Side-chain replacements in a nanobody against a copper amine oxidase-like domain protein

The starting design is a 124-residue nanobody modelled against a copper amine oxidase-like N-terminal domain-containing protein from a bioreactor metagenome. All structures and binding changes here are computed predictions, not measurements.

Target sequence: MLKRKIIITIGATTMTAGTDTVTLDAPAYINADSYTMLPVRAIAESFGATVTWDAASKTVTVLSGQRIISMTIGSKTMYINGTPVAMNTAAAITSDRTFLPVRDLANALGISAINWTEASGTVTLN

Starting nanobody: QVQLQESGGGLEQAGDSLRLSCAASGLTDSFFAMGWFRQAPGKEREFVAYIIFIGGSTYYTNSVKGRFTISRDNAKNTVYLQMNSLKPEDTAVYYCARKSEPSGPLTESNAAYWGQGTQVTVSS

Co-folded model of the target and the binder:
Amino acid sequence: MLKRKIIITIGATTMTAGTDTVTLDAPAYINADSYTMLPVRAIAESFGATVTWDAASKTVTVLSGQRIISMTIGSKTMYINGTPVAMNTAAAITSDRTFLPVRDLANALGISAINWTEASGTVTLN
Amino acid sequence: QVQLQESGGGLEQAGDSLRLSCAASGLTDSFFAMGWFRQAPGKEREFVAYIIFIGGSTYYTNSVKGRFTISRDNAKNTVYLQMNSLKPEDTAVYYCARKSEPSGPLTESNAAYWGQGTQVTVSS
């Protein structure tokens, strides 16, 4: 997995991945339960992961190195190499893009640090 | 280090109003939510209200909806609790709390910082 610093601001249409600017099809948002929801594909692909979608099962699969992560829309359980991982809010589709809560997406991708910049509403993933 | 200081507590009669303030100070202001908890005599501390910094969304426990309003003064880094139509059951020590984790509701277990508390007493 590529080591990159992700900088993503709530409501913005772009994010920073290392030195690259990445256009987002849908911005990060805070859901009705107060969870910060991040776009799965944009972030996973910035780390060199492969992302596939199965419309029949409404399941996103992320292949990241030796990890196979699966998440089904509406479920509060994702799977990392077949092991269930509980989430406090469900995987969601917003504007035809899959979103996960920030902590769970970081866990899935092996990201160890999550930081918040209050003034701009910005999440930093390392 | 972050410090939270409550003020505005006191003795009121049922039906009256009171406004609590919580001023935050210290080195880091990287917080996601701030809010209020209260502890009545002989009871567990319970959630009252919180506000999300970005967007200003507010959340309340059912027993205070329509009576209490939480708000934030961005310029002073201060959170307020306007308490209208007070009832004797609102008698408690009110604690200000805040979290820096950039996701999820404010809960007692995830609050990183707490104030000393301010007493609110409502007589019938």
């Amino acid at each position: 997995m590529l080591k990159r610093k992700i900088i993503i601001t709530i409501g913005a249409t772009t994010m920073t991945a290392g030195t690259d600017t990445v256009t987002l099809d849908a911005p990060a948002y805070i859901n009705a339960d107060s969870y910060t929801m991040l776009p799965v594909r944009a972030i996973a692909e910035s780390f060199g992961a492969t992302v596939t979608w199965d419309a029949a099962s409404k399941t996103v699969t992320v292949l990241s190195g030796q990890r196979i992560i699966s998440m089904t829309i509406g479920s509060k359980t994702m799977y990392i190499n077949g092991t269930p991982v509980a989430m406090n809010t469900a995987a969601a589709i917003t504007s035809d893009r899959t979103f996960l809560p920030v902590r769970d997406l970081a866990n899935a991708l092996g990201i160890s640090a999550i930081n918040w910049t209050e003034a701009s509403g910005t999440v930093t993933l390392n | 280090q972050v410090q939270l200081q409550e003020s505005g507590g006191g003795l009121e009669q049922a039906g009256d109003s009171l406004r609590l303030s919580c001023a935050a100070s210290g080195l880091t202001d990287s917080f996601f939510a701030m809010g209020w908890f209260r502890q009545a005599p002989g009871k567990e501390r319970e959630f009252v209200a919180y506000i999300i910094f970005i967007g200003g969304s507010t959340y309340y426990t059912n027993s205070v909806k329509g009576r209490f309003t939480i708000s934030r003064d961005n310029a002073k880094n201060t959170v307020y609790l306007q308490m209208n139509s007070l009832k004797p059951e609102d008698t408690a020590v009110y604690y200000c709390a805040r979290k820096s984790e950039p996701s999820g509701p404010l809960t007692e277990s995830n609050a990183a910082y707490w104030g000393q508390g301010t007493q609110v007493t409502v007589s019938s």

Residues are numbered sequentially along each chain, not by an antibody convention. All three binding loops meet the target. In CDR1, S30 and F31 form hydrogen bonds with target W116, and F32 rests against target I30 and W116. In CDR2, Y50, I52 and Y59 gather around target S34, F53 lies against target E118, and I54 touches target I10, W116 and G121. In CDR3, residues P102 to P105 run alongside target S34, Y35 and T36. Salt bridges join binder E101 to target R103 and the binder's framework residue R72 to target E118.

Mutant 1. For the binder carrying S57→R, association with the target is predicted to be favored over that of the starting design. Serine at this CDR2 position makes no steady contact, whereas arginine donates hydrogen bonds to the backbone of target I30 and N31. Its greater reach probably explains the gain. Elsewhere, binder D29 acquires a backbone hydrogen bond with target E118, and binder S30 loses its bond to target W116. R57 is carried forward.

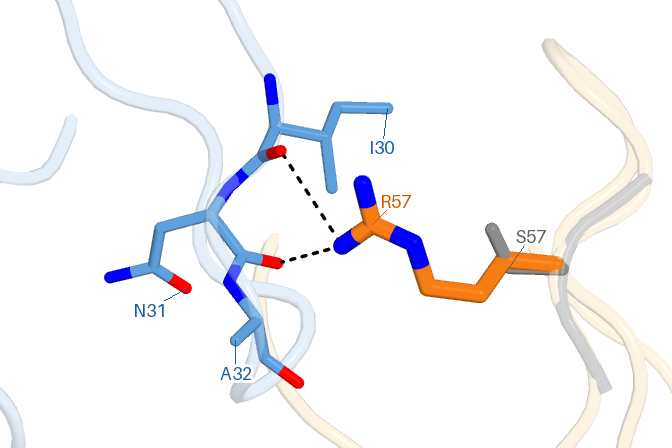
The S57→R site, with the old side chain in gray, the new one in orange, and target I30, N31 and A32 in blue. Only one of the repeated predictions is pictured each time, with dashes for its possible hydrogen bonds; the text counts only contacts that most of the models share.

Mutant 2. Relative to the best design so far, F53→N makes the nanobody a poorer predicted binder. Both side chains lie against target E118 from CDR2, and asparagine adds a hydrogen bond to its backbone. That bond may not repay the loss of the broad aromatic surface and the cost of stripping water from an amide. F53 stays.

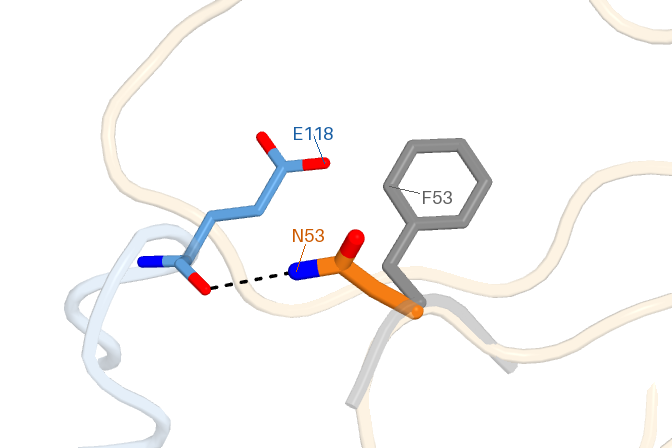
The F53→N replacement beside target E118.

Mutant 3. The CDR3 replacement S103→Y is computed to be a strongly affinity-reducing change. Serine fits against target T36 and forms a hydrogen bond to its backbone. With tyrosine, the nanobody cannot be placed reliably on the target, so its new contacts are unknown. The ring is plausibly too large for so close an approach, and S103 is retained.

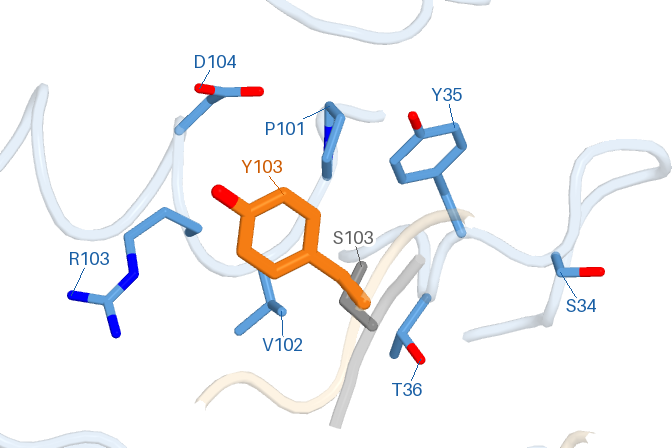
S103→Y among target residues including S34, Y35, T36 and R103.

Mutant 4. With F31→I, modelled binding is much stronger than for the best design so far. This CDR1 residue bonds to target W116 through its backbone both before and after, while binder I52 loses its packing against target I30. The contacts do not explain so large a gain, although a smaller, β-branched side chain might suit the loop's conformation better. I31 is carried forward with R57.

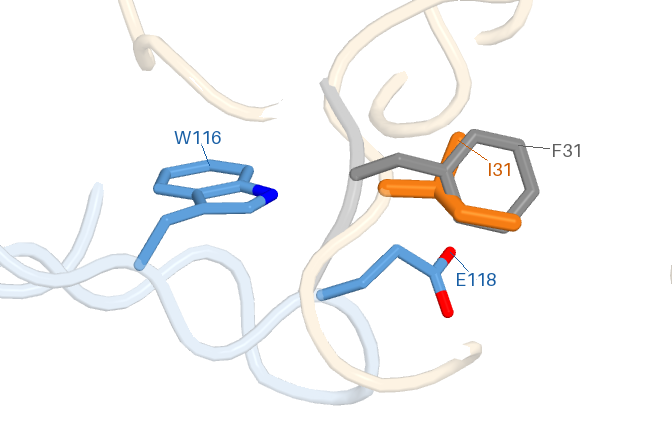
F31→I shown with target W116 and E118.

Mutant 5. For the binder carrying S100→D, predicted association is on par with the best design so far. Serine and aspartate alike only graze target W116 from this CDR3 position, so the added charge seems to have little to engage or disturb. The design keeps S100.

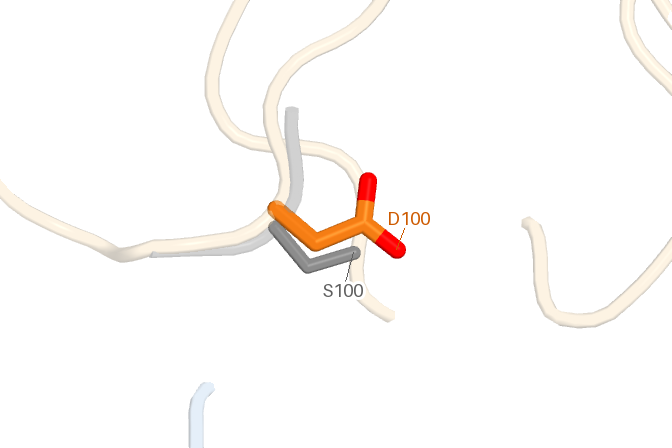
The S100→D site, with no target residue near enough to be drawn.

Mutant 6. S103→L is expected to make the nanobody a far poorer binder than the best design so far. Leucine lacks the hydroxyl that serine offers to the backbone of target T36, and the mutant has no dependable bound arrangement. Taken with tyrosine, this suggests a need for small size, a well-placed hydroxyl, or both. S103 remains.

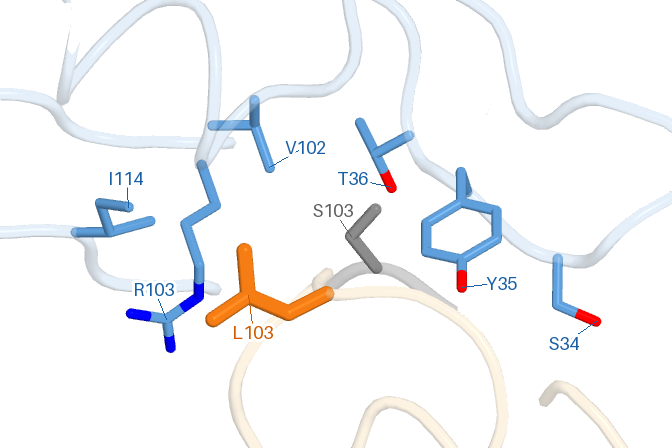
S103→L with nearby target residues including Y35, T36, V102 and I114.

Mutant 7. In the modelled complex, S30→M is an affinity-reducing change. Either residue makes only glancing contact with target W116 from CDR1, so the interface offers no clear cause. Methionine may simply add a flexible, nonpolar chain with nowhere to bury it. The replacement is not kept.

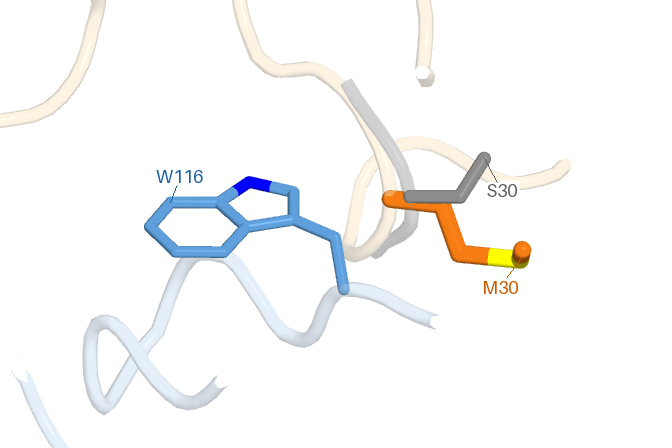
The S30→M replacement near target W116.

Mutant 8. With G104→H, predicted binding is much weaker than for the best design so far. This CDR3 glycine pairs its backbone with that of target S34, whereas the histidine mutant cannot be positioned with confidence. Glycine permits close approaches and backbone angles that are difficult for other residues, and either property could matter here. G104 is retained.

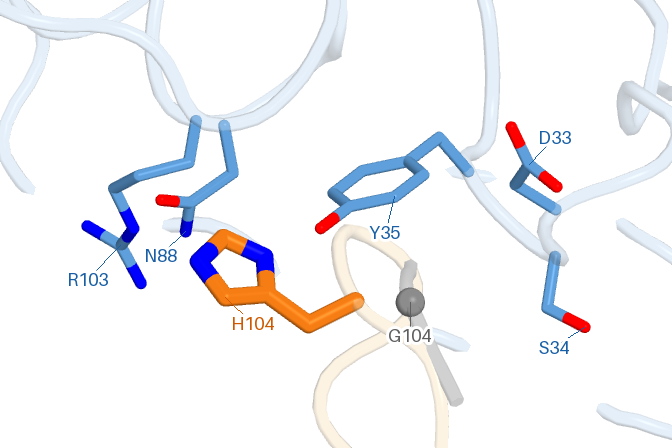
G104→H with target D33, S34, Y35, N88 and R103.

Mutant 9. For the binder carrying I52→Q, computed association is strongly disfavored relative to the best design so far. Isoleucine only brushes target I30 and S34. Glutamine settles against target I30, as does its CDR2 neighbor I54, but binder F32 loses its contact there. Binder D29 and I31 also lose their backbone bonds to target E118 and W116, respectively. The polar replacement appears to shift the fit at the expense of CDR1, and I52 stays.

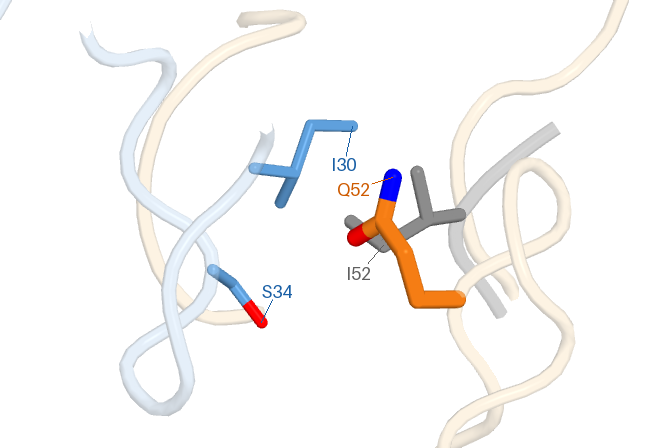
I52→Q shown with target I30 and S34.

Mutant 10. Relative to the best design so far, R57→D gives a poorer predicted binder. Arginine's hydrogen bond to the backbone of target N31 disappears, and aspartate finds no lasting contact in its place. It is short and cannot donate a hydrogen bond to a backbone carbonyl, which probably accounts for the loss. R57 is kept.

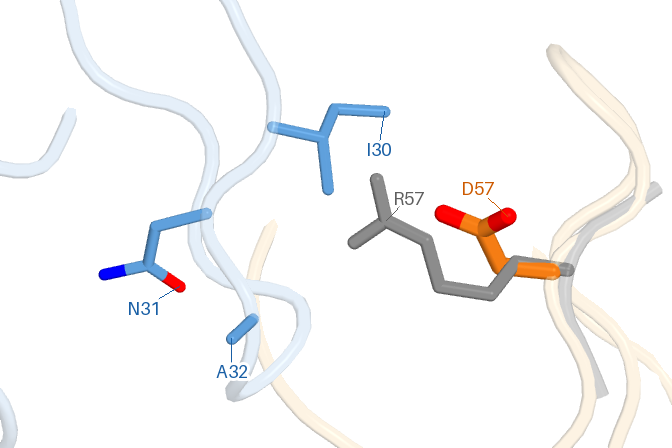
R57→D beside target I30, N31 and A32.

Mutant 11. Together, S30→N and I54→R are predicted to enhance affinity. In CDR1, asparagine skims target W116 much as serine does. In CDR2, arginine preserves isoleucine's packing against target W116 and G121, extends it to target I30, and forms hydrogen bonds to the backbone of target E118 and A119. Its long stem and polar tip seem suited to a nonpolar patch bordered by a helix. The contacts point toward position 54, but neither replacement is tested alone, so the credit cannot be assigned. Both are carried forward.

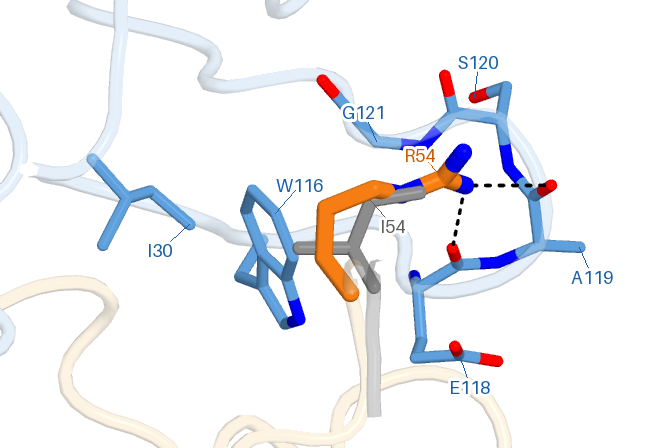
I54→R with target I30, W116 and the stretch from E118 to G121.

Mutant 12. With R54→F, expected binding is about equivalent to that of the best design so far. Phenylalanine gives up arginine's hydrogen bonds and lies against target I10, W116, S120 and G121, while binder S103 loses its packing against target T36. Nonpolar contact from the ring may compensate for these losses. R54 stays in place.

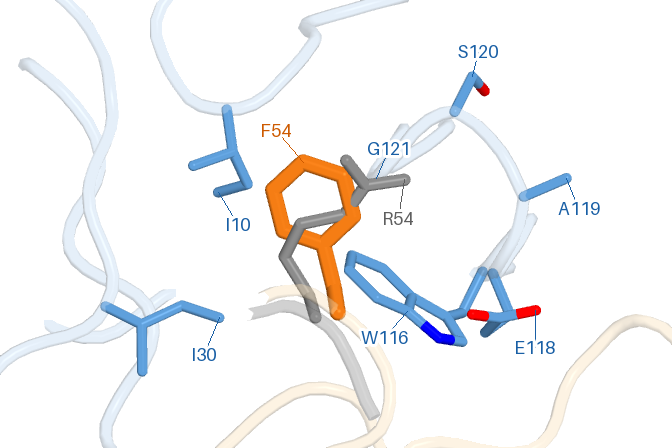
R54→F among target residues including I10, W116, S120 and G121.

Mutant 13. For the binder carrying R54→T and P102→L, modelled association is heavily disfavored relative to the best design so far. Threonine touches target I10, I30 and W116 but lacks arginine's hydrogen bonds and its contact with target G121. In CDR3, leucine retains proline's backbone bond to target T36 and its packing against target I114 and W116, and also reaches target V102. Binder P105 gains contact with target S34. These contacts do not account for the size of the loss, and this mutant alone cannot separate the two replacements. Neither is kept.

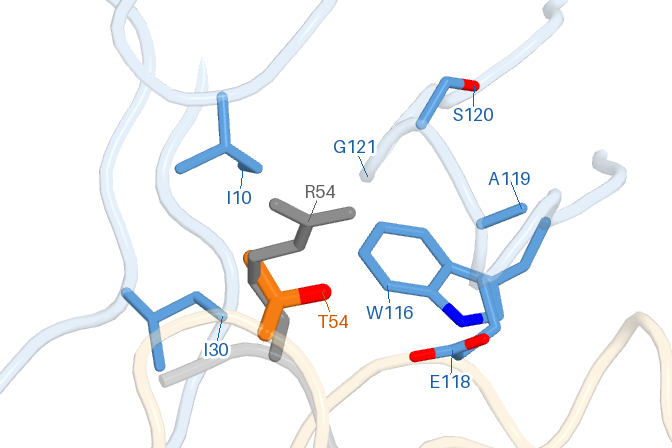
The R54→T site with target residues including I10, I30, W116 and G121.

Mutant 14. Relative to the best design so far, R54→W makes a roughly equivalent predicted binder. The indole covers target I10, I30, W116, S120 and G121 without arginine's hydrogen bonds, and binder S103 again loses its packing against target T36. As with phenylalanine, the patch seems to accept a large side chain whether or not it is charged. R54 is retained.

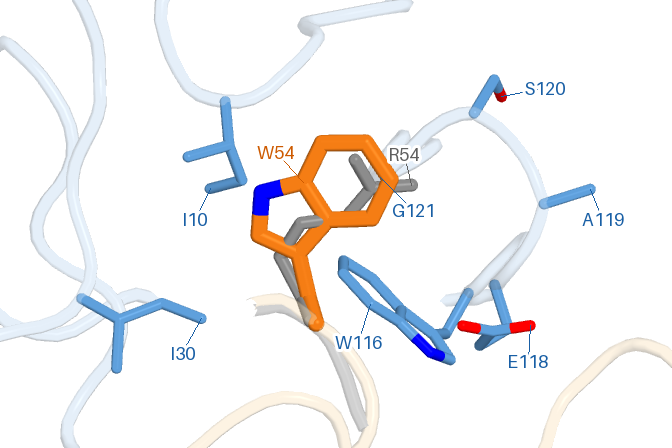
R54→W with target residues including I10, I30, W116, S120 and G121.

Mutant 15. On its own, P102→L is computed to reduce affinity sharply. Proline's backbone bond to target T36 and its packing against target I114 and W116 give way to a faint contact with target R103. This replacement is therefore sufficient for a loss like that in mutant 13. Since leucine fares badly there even with its contacts intact, proline's rigid ring may matter for shaping CDR3. P102 stays.

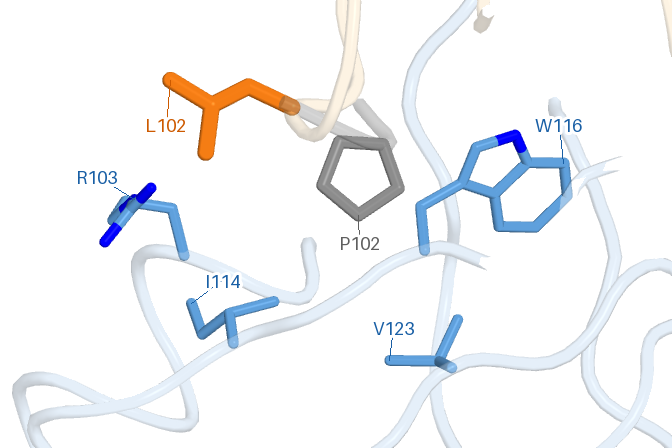
P102→L beside target R103, I114, W116 and V123.

Mutant 16. With R57→M, predicted binding is about as strong as for the best design so far. Methionine exchanges the hydrogen bond to target N31 for packing against target I30. Considered alongside serine and aspartate, it suggests that reaching this strand matters more than carrying a positive charge. The design keeps R57.

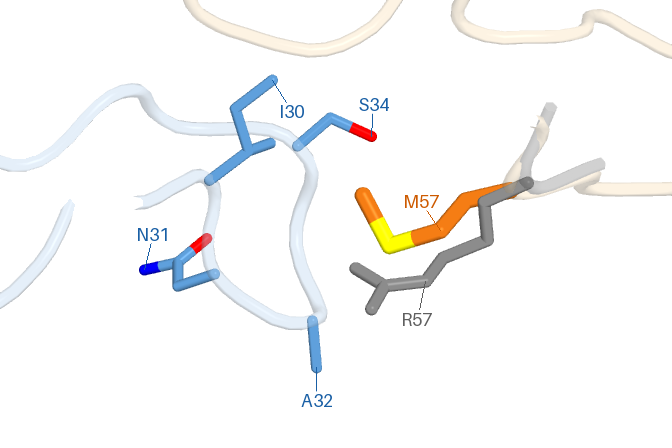
R57→M near target I30, N31, A32 and S34.

Mutant 17. For the binder carrying D29→F, association is predicted to be greatly disfavored relative to the best design so far. Aspartate in CDR1 makes a backbone-to-backbone hydrogen bond with target E118, while the mutant yields no trustworthy bound structure. Phenylalanine could in principle make the same bond, so the cause may lie in its bulk or in an altered loop shape. D29 is kept.

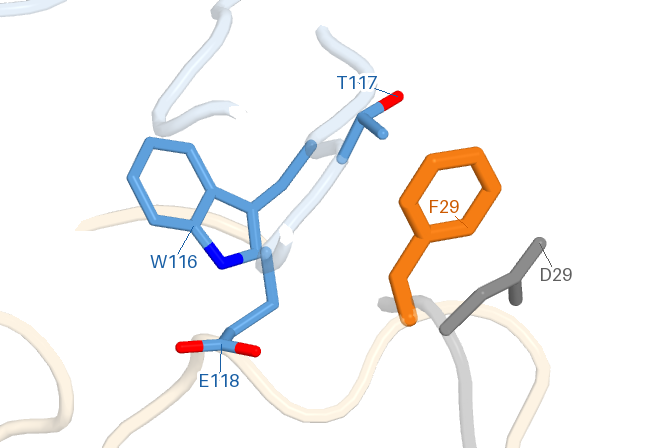
The D29→F mutant laid onto the earlier design's pose, with target W116, T117 and E118.

Mutant 18. Relative to the best design so far, D29→Y makes the nanobody a far poorer predicted binder. Its placement is again uncertain, leaving the fate of the bond to target E118 unknown. Adding a hydroxyl to the ring brings no rescue, consistent with a need for aspartate's small size or its charge. D29 remains.

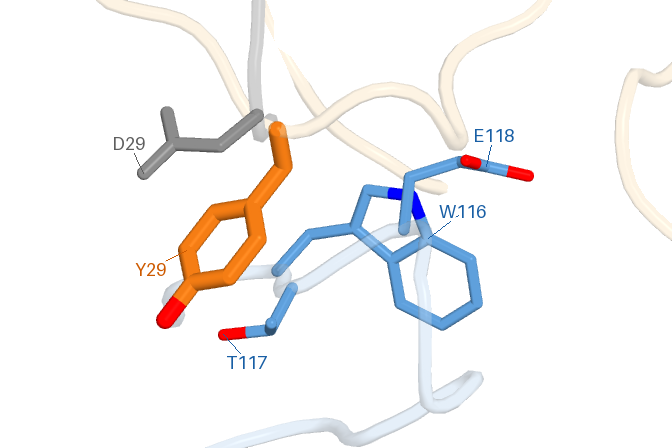
The D29→Y mutant superimposed on the earlier design's pose, beside target W116, T117 and E118.

The best design overall is mutant 11, which carries S30→N, F31→I, I54→R and S57→R. It is predicted to bind far better than the starting design, and its interface is modelled with confidence.

Final nanobody: QVQLQESGGGLEQAGDSLRLSCAASGLTDNIFAMGWFRQAPGKEREFVAYIIFRGGRTYYTNSVKGRFTISRDNAKNTVYLQMNSLKPEDTAVYYCARKSEPSGPLTESNAAYWGQGTQVTVSS

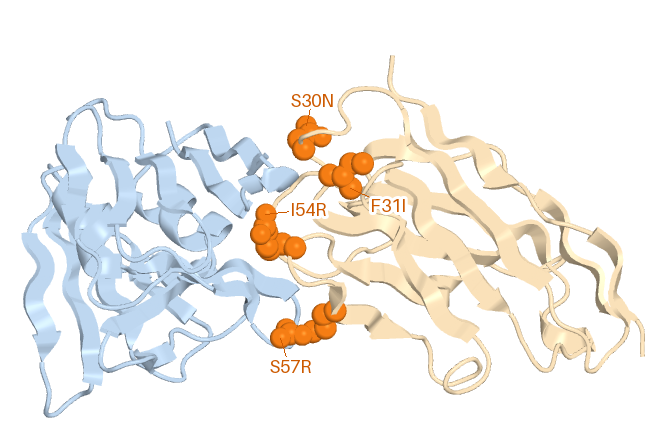
The whole final complex, with the target in pale blue, the binder in pale orange, and side chains that differ from the start as orange spheres.

For this target, the predictions favor a binder that fits closely against two stretches, I30 to T36 and I114 to G121, often through backbone hydrogen bonds. In CDR3 they favor compact residues: proline at 102, serine at 103 and glycine at 104. In CDR1 they favor aspartate at 29 and isoleucine over phenylalanine at 31. In CDR2 they favor nonpolar I52 and F53, with longer side chains at 54 and 57. Arginine, phenylalanine and tryptophan serve about equally at 54, as do arginine and methionine at 57. Binder F32, Y50, Y59 and P105, and the salt bridges from R72 and E101, complete the modelled interface, though no mutant tests them.

The changes to avoid, according to the predictions, are aromatic rings at binder position 29, bulky replacements at 102 to 104, glutamine at 52, asparagine at 53, aspartate at 57 and methionine at 30. Large side chains appear best placed at 54 and 57, where there is room for them, and poorly placed where the binder's own backbone must meet the target.